# Designing a minibinder for a BolA family regulator

The target is a bacterial BolA family transcriptional regulator.

Target sequence: MTTAERIETILKERLHPAHLELRDESDRHKGHPGAASGGGHFNIFIVSAAFEGRSVLEQHRMVNEALRDLFGPDIHALALKTVPLSQWSSHSDAGPR

Starting binder sequence: QEERRRLSPEDIYQVNLYANDRIAAFLFSDEPPNEENERRYARRVFEFLKRSMGLSDEFLEEIREIIRFQFRSFMEELEEEEEEEEELLQ

The predicted pose of the binder on its target:
């Protein structure tokens, strides 16, 4: 099971995302000192109702805590974009109401 | 030669958490995000983390690499959102 698959499984079980995008960008950082630890570079975009009413730091903490055991050996750098479900609809700004 | 210690898993976790938070706070500042500010911003975030976590200077490049990765990812998302809005004009 790849690190990307582990991340996806954990986030689906813990945060029940309405939308989840995961990019493994580790090849762009191959050869730097962090690679010796084995950790990769990941970009995550995640939408969840669990983020409602929470600050951005709290939303990031929820993701990082879910993945805590992966930091170091599996994840070296993680870039996050978290969105509460109520804020994600691409048509919510265009519609009357 | 061989004295290169690695950030602990806990340090890596904390660096990632707090750097993402500082990038979000940067969005609400008066400073524009651009490439010239990237290095200065990364240094400021690093100095904050070093003071808060007691990290030594030997980890400077590893932490800067993490911060730059996060900052670049954020800048790419912001540029994509602005382009979509302008193209749609809706």
């Amino acid at each position: 099971m790849t690190t990307a698959e582990r991340i996806e499984t954990i986030l689906k079980e813990r945060l029940h995302p309405a939308h989840l995008e995961l990019r493994d960008e580790s090849d762009r950082h191959k050869g730097h000192p962090g690679a010796a630890s084995g950790g990769g570079h990941f970009n995550i975009f995640i939408v969840s109702a669990a983020f409602e009413g929470r600050s951005v730091l709290e939303q990031h903490r929820m993701v990082n805590e879910a993945l805590r055991d992966l930091f170091g050996p599996d994840i070296h750098a993680l870039a996050l974009k978290t969105v509460p479900l109520s804020q994600w609809s691409s048509h919510s700004d265009a519609g009357p109401r | 030669q061989e004295e290169r210690r690695r950030l602990s898993p806990e340090d890596i976790y904390q660096v990632n958490l707090y750097a993402n938070d500082r990038i979000a706070a940067f969005l609400f500042s008066d400073e524009p995000p651009n490439e010239e500010n990237e290095r200065r911003y990364a240094r400021r975030v690093f100095e904050f983390l070093k003071r808060s976590m007691g990290l030594s200077d030997e980890f400077l490049e590893e932490i800067r690499e993490i911060i730059r990765f996060q900052f670049r990812s954020f800048m790419e998302e912001l540029e994509e959102e602005e382009e979509e809005e302008e193209e749609l004009l809706q």

All structures and binding outcomes here are computed predictions, not measurements.

## Candidate 1

Binder Y13 lies against target N64, E65, R68 and F71 and hydrogen-bonds to R68. Binder I66 touches target H76 and A77, and binder E77 meets target K81. Can you say whether Y13F+I66K+E77Q raises predicted binding?

It doesn't; it lowers it, so the starting design stays. F13 loses the hydrogen bond, K66 adds one to target H76, and Q77 keeps its contact. Binder E65 also loses its bond to target H41. Burying a charge at position 66 may be costly, though no mutation is isolated.

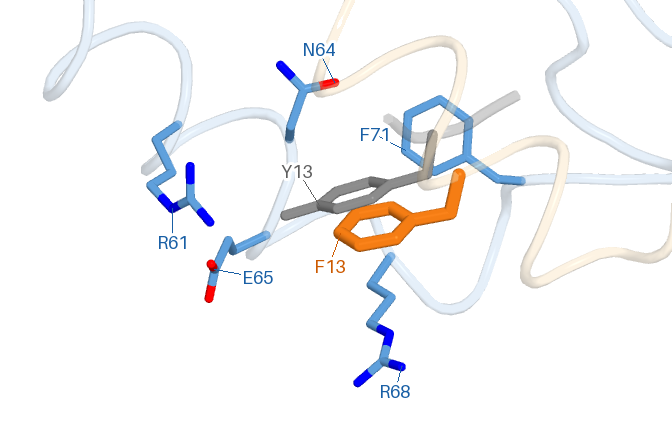
Y13F near target N64, R68 and F71, with the old side chain gray, the new one orange and target residues blue. In every panel, a dashed line is a polar contact in that particular model; some don't hold up in repeat predictions, and the text doesn't count them.

## Candidate 2

Binder N16 touches target F71 and hydrogen-bonds to the backbone of H76 and L78, while binder A24 grazes target V56. Does the binder bind the target better with N16R+A24E?

No, it is predicted to bind far worse. No reliable complex emerges, but arginine probably cannot reproduce the compact amide's backbone bonds.

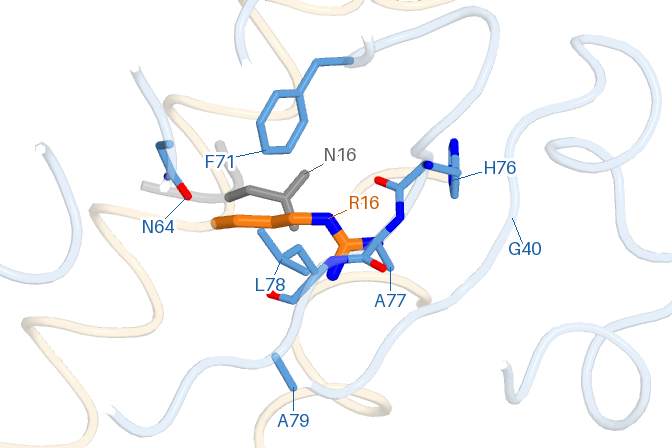
N16R overlaid on the earlier pose, near target F71, H76 and L78.

## Candidate 3

Binder N16 bonds to the target backbone, binder E62 and I66 touch target H76, and binder E65 hydrogen-bonds to target H41. Would N16R+E62S+E65D+I66K make a stronger or a weaker candidate?

Far weaker, the prediction suggests, again without a dependable pose. N16R, shared with candidate 2, is the natural suspect.

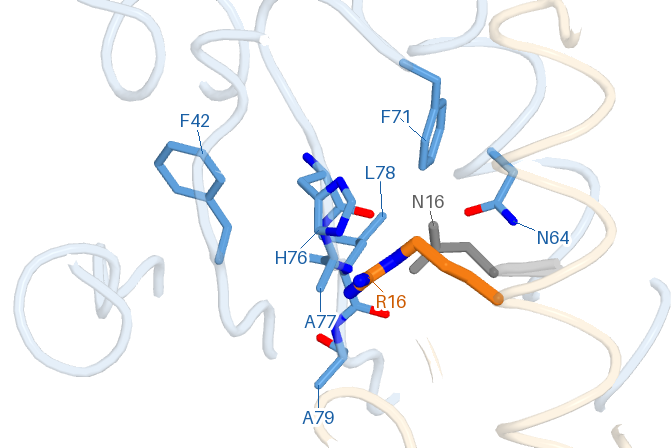
N16R overlaid on the earlier pose, near target F42, H76 and L78.

## Candidate 4

Binder A24 hardly reaches target V56, and binder E65 hydrogen-bonds to target H41. Say we engineer in A24V+E65D. Gain, loss, or no real change in binding?

A predicted gain, and both mutations carry forward. V24 rests against target V56 and L57, while D65 hydrogen-bonds to both target H41 and H76. Binder N20 trades a bond to the target backbone for one to H60, and binder S73 gains one to target N43. Fuller hydrophobic contact, a better-placed acid, or both may help.

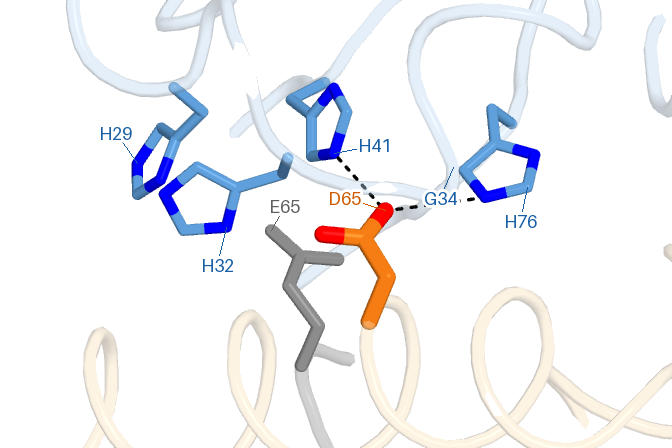
E65D near target H32, H41 and H76.

## Candidate 5

Binder Y13 touches target N64, R68 and F71, and binder F69 nestles among target E25, H29, H41, F42 and A77 to A79. Binder E77 forms a salt bridge with target K81, and binder L88 brushes target R97. Does Y13R+F69W+E77Y+L88A reduce affinity?

Yes, predicted affinity decreases. R13 hydrogen-bonds to target N64 but brings positive charge near R68. W69 exchanges target H29 for N43, Y77 leaves target K81 for N43 and F45, and A88 makes no lasting contact. Repulsion and the lost salt bridge may outweigh the additions.

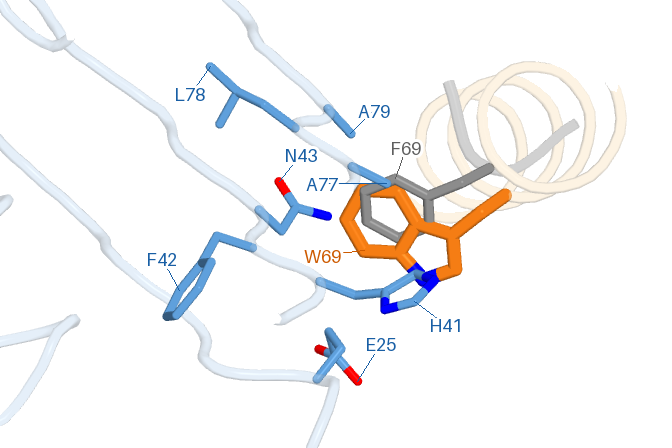
F69W among target H41, F42, N43 and A79.

## Candidate 6

Binder Y13 and N16 both touch target F71, with N16 also bonding to the target backbone. Binder D65 bonds to target H41 and H76, and binder E81 skims target K81. Does the binder bind better with Y13M+N16W+D65L+E81Y?

No, modelled binding is far worse, with no trustworthy pose. Tryptophan at position 16 plausibly crowds the target backbone, and leucine at 65 cannot supply side-chain hydrogen bonds.

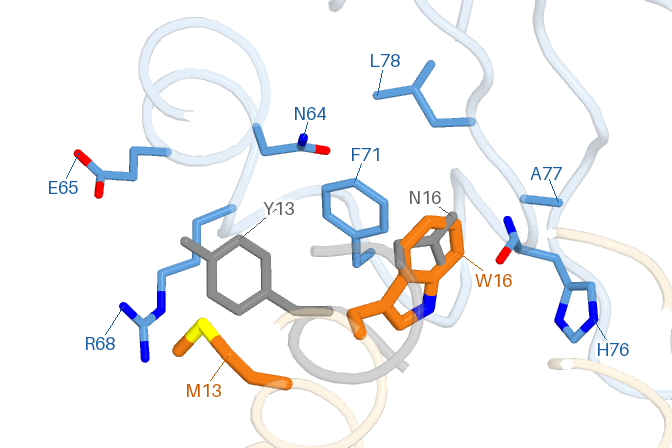
Y13M+N16W overlaid on the earlier pose, near target R68, F71 and H76.

## Candidate 7

Binder I12 sits against target F71, G72 and H76, and binder Q70 hydrogen-bonds to the backbone of target L78. Can you say whether I12V+Q70N raises binding?

It doesn't; predicted binding falls. Both shorter residues keep their partners, so the contacts do not readily explain the loss.

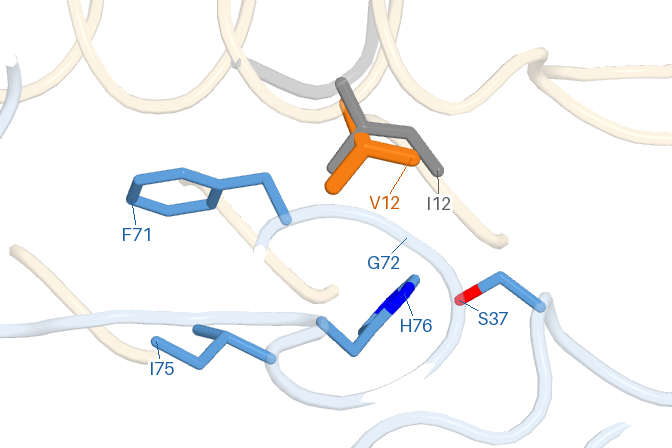
I12V beside target F71, G72 and H76.

## Candidate 8

Binder L17 touches target R61 and N64. Binder D21 touches target L57 and forms a salt bridge with R61, while binder I66 meets target H76 and A77. Would L17F+D21N+I66Q make a stronger or a weaker candidate?

Much weaker, by prediction. F17 adds contact with target H60, but binder N20 loses its bond to that histidine. Neutral N21 gives up the salt bridge, and Q66 swaps packing against target H76 for a bond to its backbone. The bulkier ring, lost charge and added polarity could each contribute.

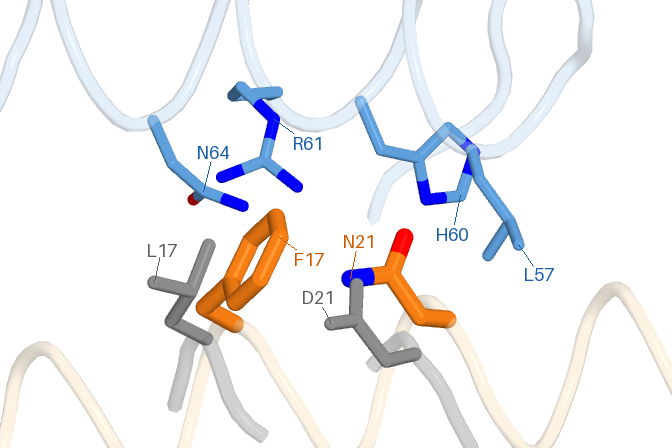
L17F+D21N near target L57, H60, R61 and N64.

## Candidate 9

Binder Y13 covers target N64, R68 and F71, while binder F28 only grazes target V56. Say we introduce Y13A+F28Y. Gain, loss, or no real change?

A predicted loss. A13 makes a backbone hydrogen bond with target N64 but packs only against F71, and Y28 has no consistent partner. Removing the broad ring at position 13 probably leaves this target surface poorly covered.

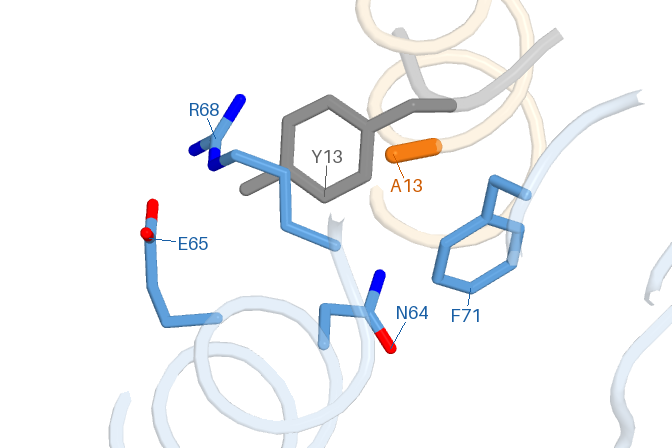
Y13A near target N64, R68 and F71.

## Candidate 10

Binder E62 touches target H76, and binder D65 bonds to target H41 and H76. Binder F69 fills the patch around target F42, and binder E76 forms a salt bridge with target R28. Does E62R+D65E+F69L+E76Y reduce affinity?

Yes, computed affinity drops. R62 hydrogen-bonds to target H76, but E65 loses both histidine bonds, L69 reaches only target E25, H41 and A77, and Y76 forfeits the salt bridge. Any of these losses could matter.

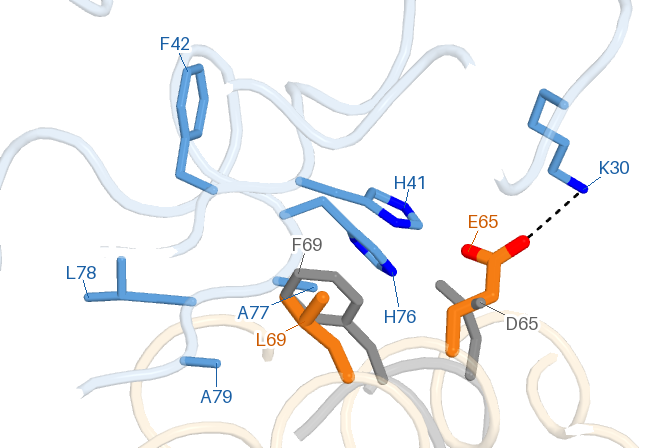
D65E+F69L near target H41, F42, H76 and A77.

## Candidate 11

Binder E62 rests on target H76, and binder F69 spans the patch that includes target H29, H41 and F42. Can you say whether E62K+F69L raises binding?

It doesn't; it lowers predicted binding. K62 stays against target H76, but L69 misses target H29, H41 and F42, and binder D65 loses its histidine bonds. Both F69L candidates suggest that leucine covers this patch less well than phenylalanine, although both also place a positive charge at position 62.

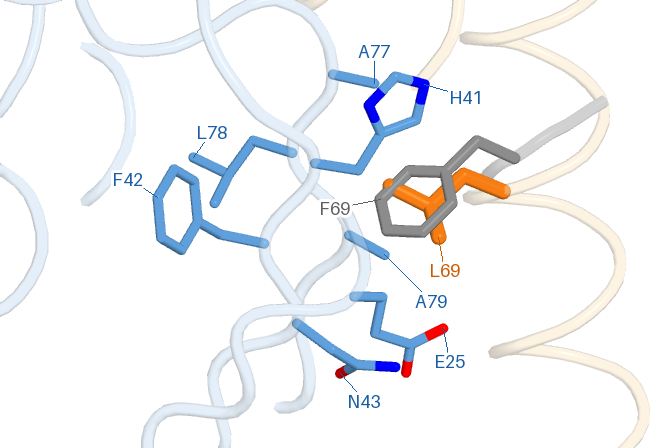
F69L among target E25, H41, F42 and A79.

## Candidate 12

Binder F69 lies between target residues including E25, H41 and F42, and binder S73 hydrogen-bonds to target N43. Does the binder bind better with F69K+S73E?

No, far worse in the prediction. K69 forms a salt bridge with target E25, and both new residues bond to target N43. However, position 69 loses contact with the target's rings, and binder D65 loses its histidine bonds. New polar contacts apparently cannot repay the lost packing.

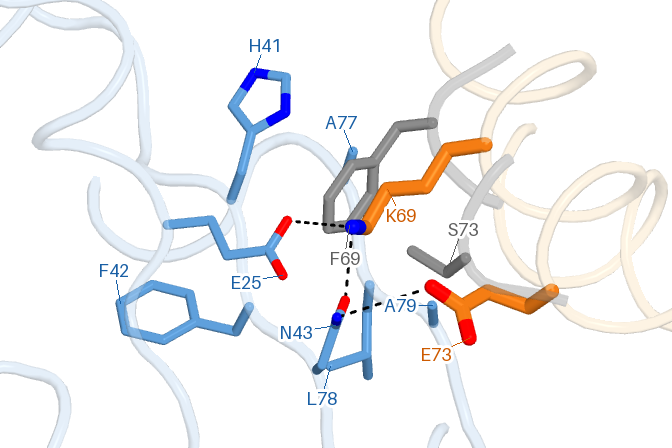
F69K+S73E near target E25, N43 and A79.

## Candidate 13

Binder N16 bonds to the backbone of target H76 and L78. Binder D21 and E77 form salt bridges with target R61 and K81, respectively. Would N16M+D21Y+E77Q make a stronger or a weaker candidate?

It is expected to be far weaker, and no convincing complex appears. Arginine, tryptophan and methionine at position 16 all accompany this result. That points to a need for asparagine's backbone bonds, though none is tested alone.

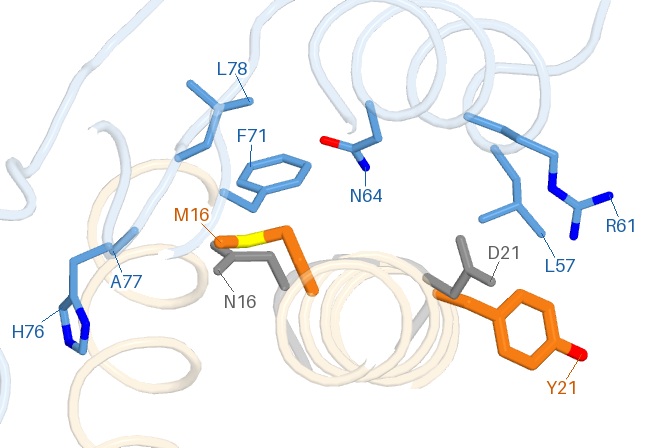
N16M+D21Y overlaid on the earlier pose, near target R61, H76 and L78.

## Candidate 14

Binder Y13 contacts target N64, R68 and F71, binder E77 pairs with target K81, and binder E87 has no stable partner. Say we engineer in Y13F+E77Q+E87R. Gain, loss, or no real change?

A computed gain, and all three join the best design so far. F13 adds contact with target E65. Q77 gives up the salt bridge but still touches target K81 and hydrogen-bonds to the backbone of L80. R87 remains unengaged. Candidate 1 shares Y13F+E77Q, which casts more suspicion on its I66K, although the backgrounds differ.

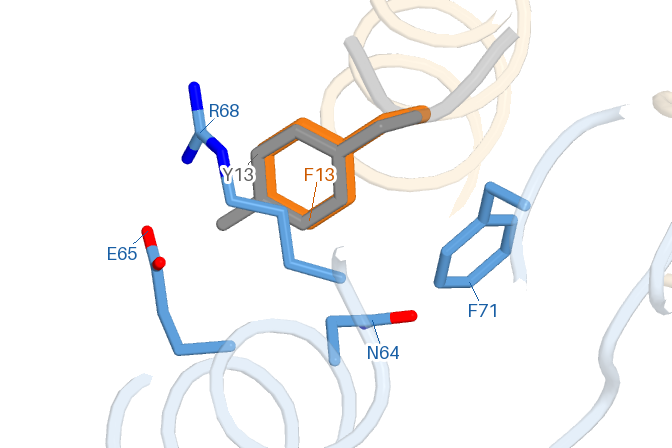
Y13F against target N64, E65, R68 and F71.

## Candidate 15

Binder E10 forms a salt bridge with target R68, binder F13 covers target N64, E65, R68 and F71, and binder E62 touches target H76. Does E10Q+F13Y+E62V reduce affinity?

No, predicted affinity holds about steady, and the mutations are not kept. Q10 hydrogen-bonds to target R68, Y13 retains all but target E65, and V62 still meets target H76. Neither acid appears essential when its replacement keeps the same partner.

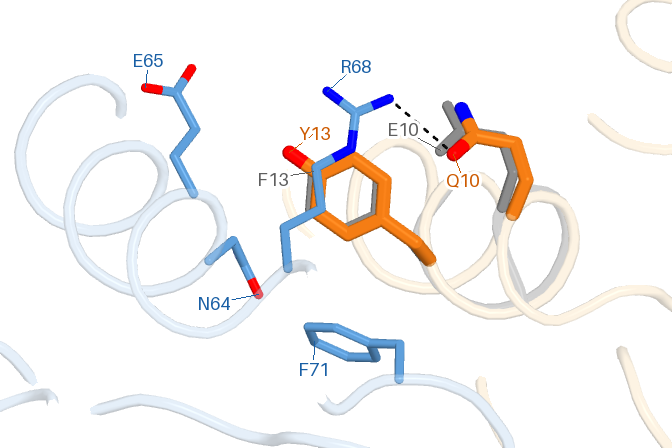
E10Q+F13Y near target E65, R68 and F71.

## Candidate 16

Binder P9 brushes target F71, G72 and P73, and binder N20 touches and hydrogen-bonds to target H60. Binder D65 bonds to target H41 and H76, while binder R72 has no regular contact. Can you say whether P9N+N20S+D65S+R72S raises predicted binding?

It does, and all four carry forward. N9 settles against target G72, S20 and S65 keep the bonds to target H60 and H76, and S72 stays free. Binder E76 and E81 gain salt bridges with target R28 and K81. Smaller polar residues may let the helices seat better, but no single mutation can take the credit.

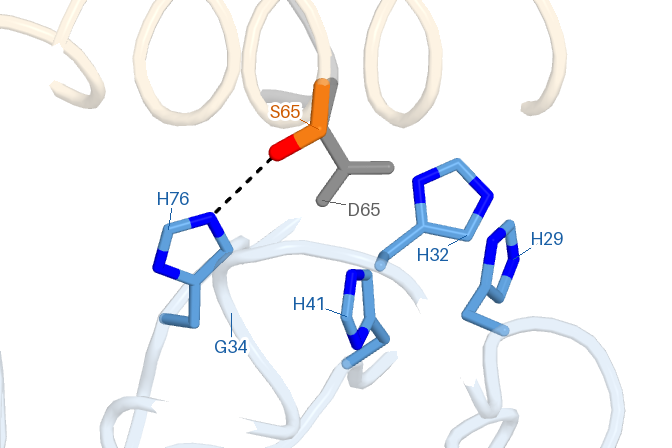
D65S near target H32, H41 and H76.

## Candidate 17

Binder F13 lies across target N64, E65, R68 and F71, while binder E62 and S65 both engage target H76. Does the binder bind better with F13Y+E62A+S65D?

No, modelled binding is about the same, so the best design so far stands. Y13 keeps the same partners, A62 retains a backbone bond with target H76, and D65 bonds to target H32, H41 and H76. The extra bonds may be offset by lost packing at position 62 or the cost of stripping water from an acid.

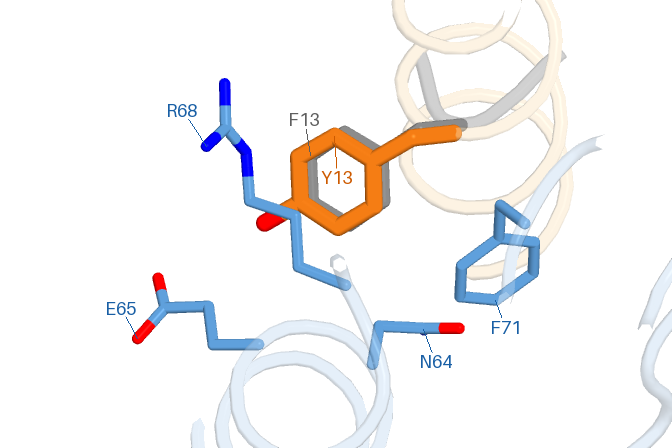
F13Y beside target N64, E65, R68 and F71.

## What this target wants from a binder

Candidate 16 is the overall best and is predicted to bind far better than the start. It carries P9N+Y13F+N20S+A24V+E65S+R72S+E77Q+E87R.

Final sequence: QEERRRLSNEDIFQVNLYASDRIVAFLFSDEPPNEENERRYARRVFEFLKRSMGLSDEFLEEIRSIIRFQFSSFMEQLEEEEEEEERLLQ

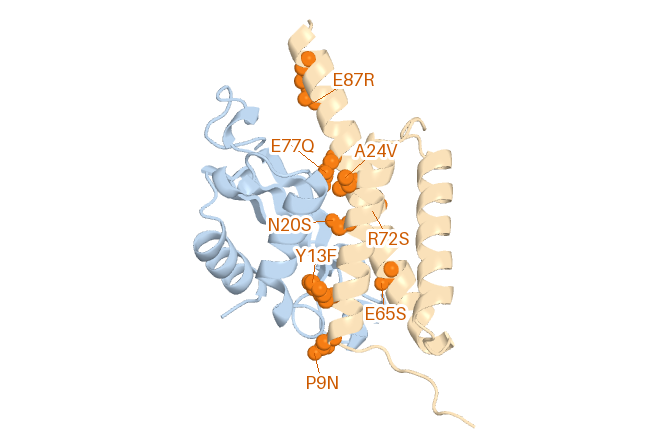
The final complex, with the target pale blue, the binder pale orange and side chains that differ from the start as orange spheres.

The predictions favor an interface built from the binder's first and third helices. On the first, they favor N16 for bonding to the backbone of target H76 and L78, with I12 and a phenylalanine or tyrosine at 13 against target F71. Binder L17 and D21, a small polar residue at 20 facing target H60, and valine at 24 beside target V56 complete that side.

On the third helix, they favor F69 against target H41 and F42, hydrophobic I66 over target H76 and A77, and Q70 reaching the backbone of target L78. Serine or aspartate suits position 65 beside target H76, and glutamine suits 77 beside target K81.

The predictions disfavor replacing binder N16 or F69, putting alanine or arginine at 13, and making 66 polar or charged. Because every candidate combines mutations, these preferences for individual positions remain inferences.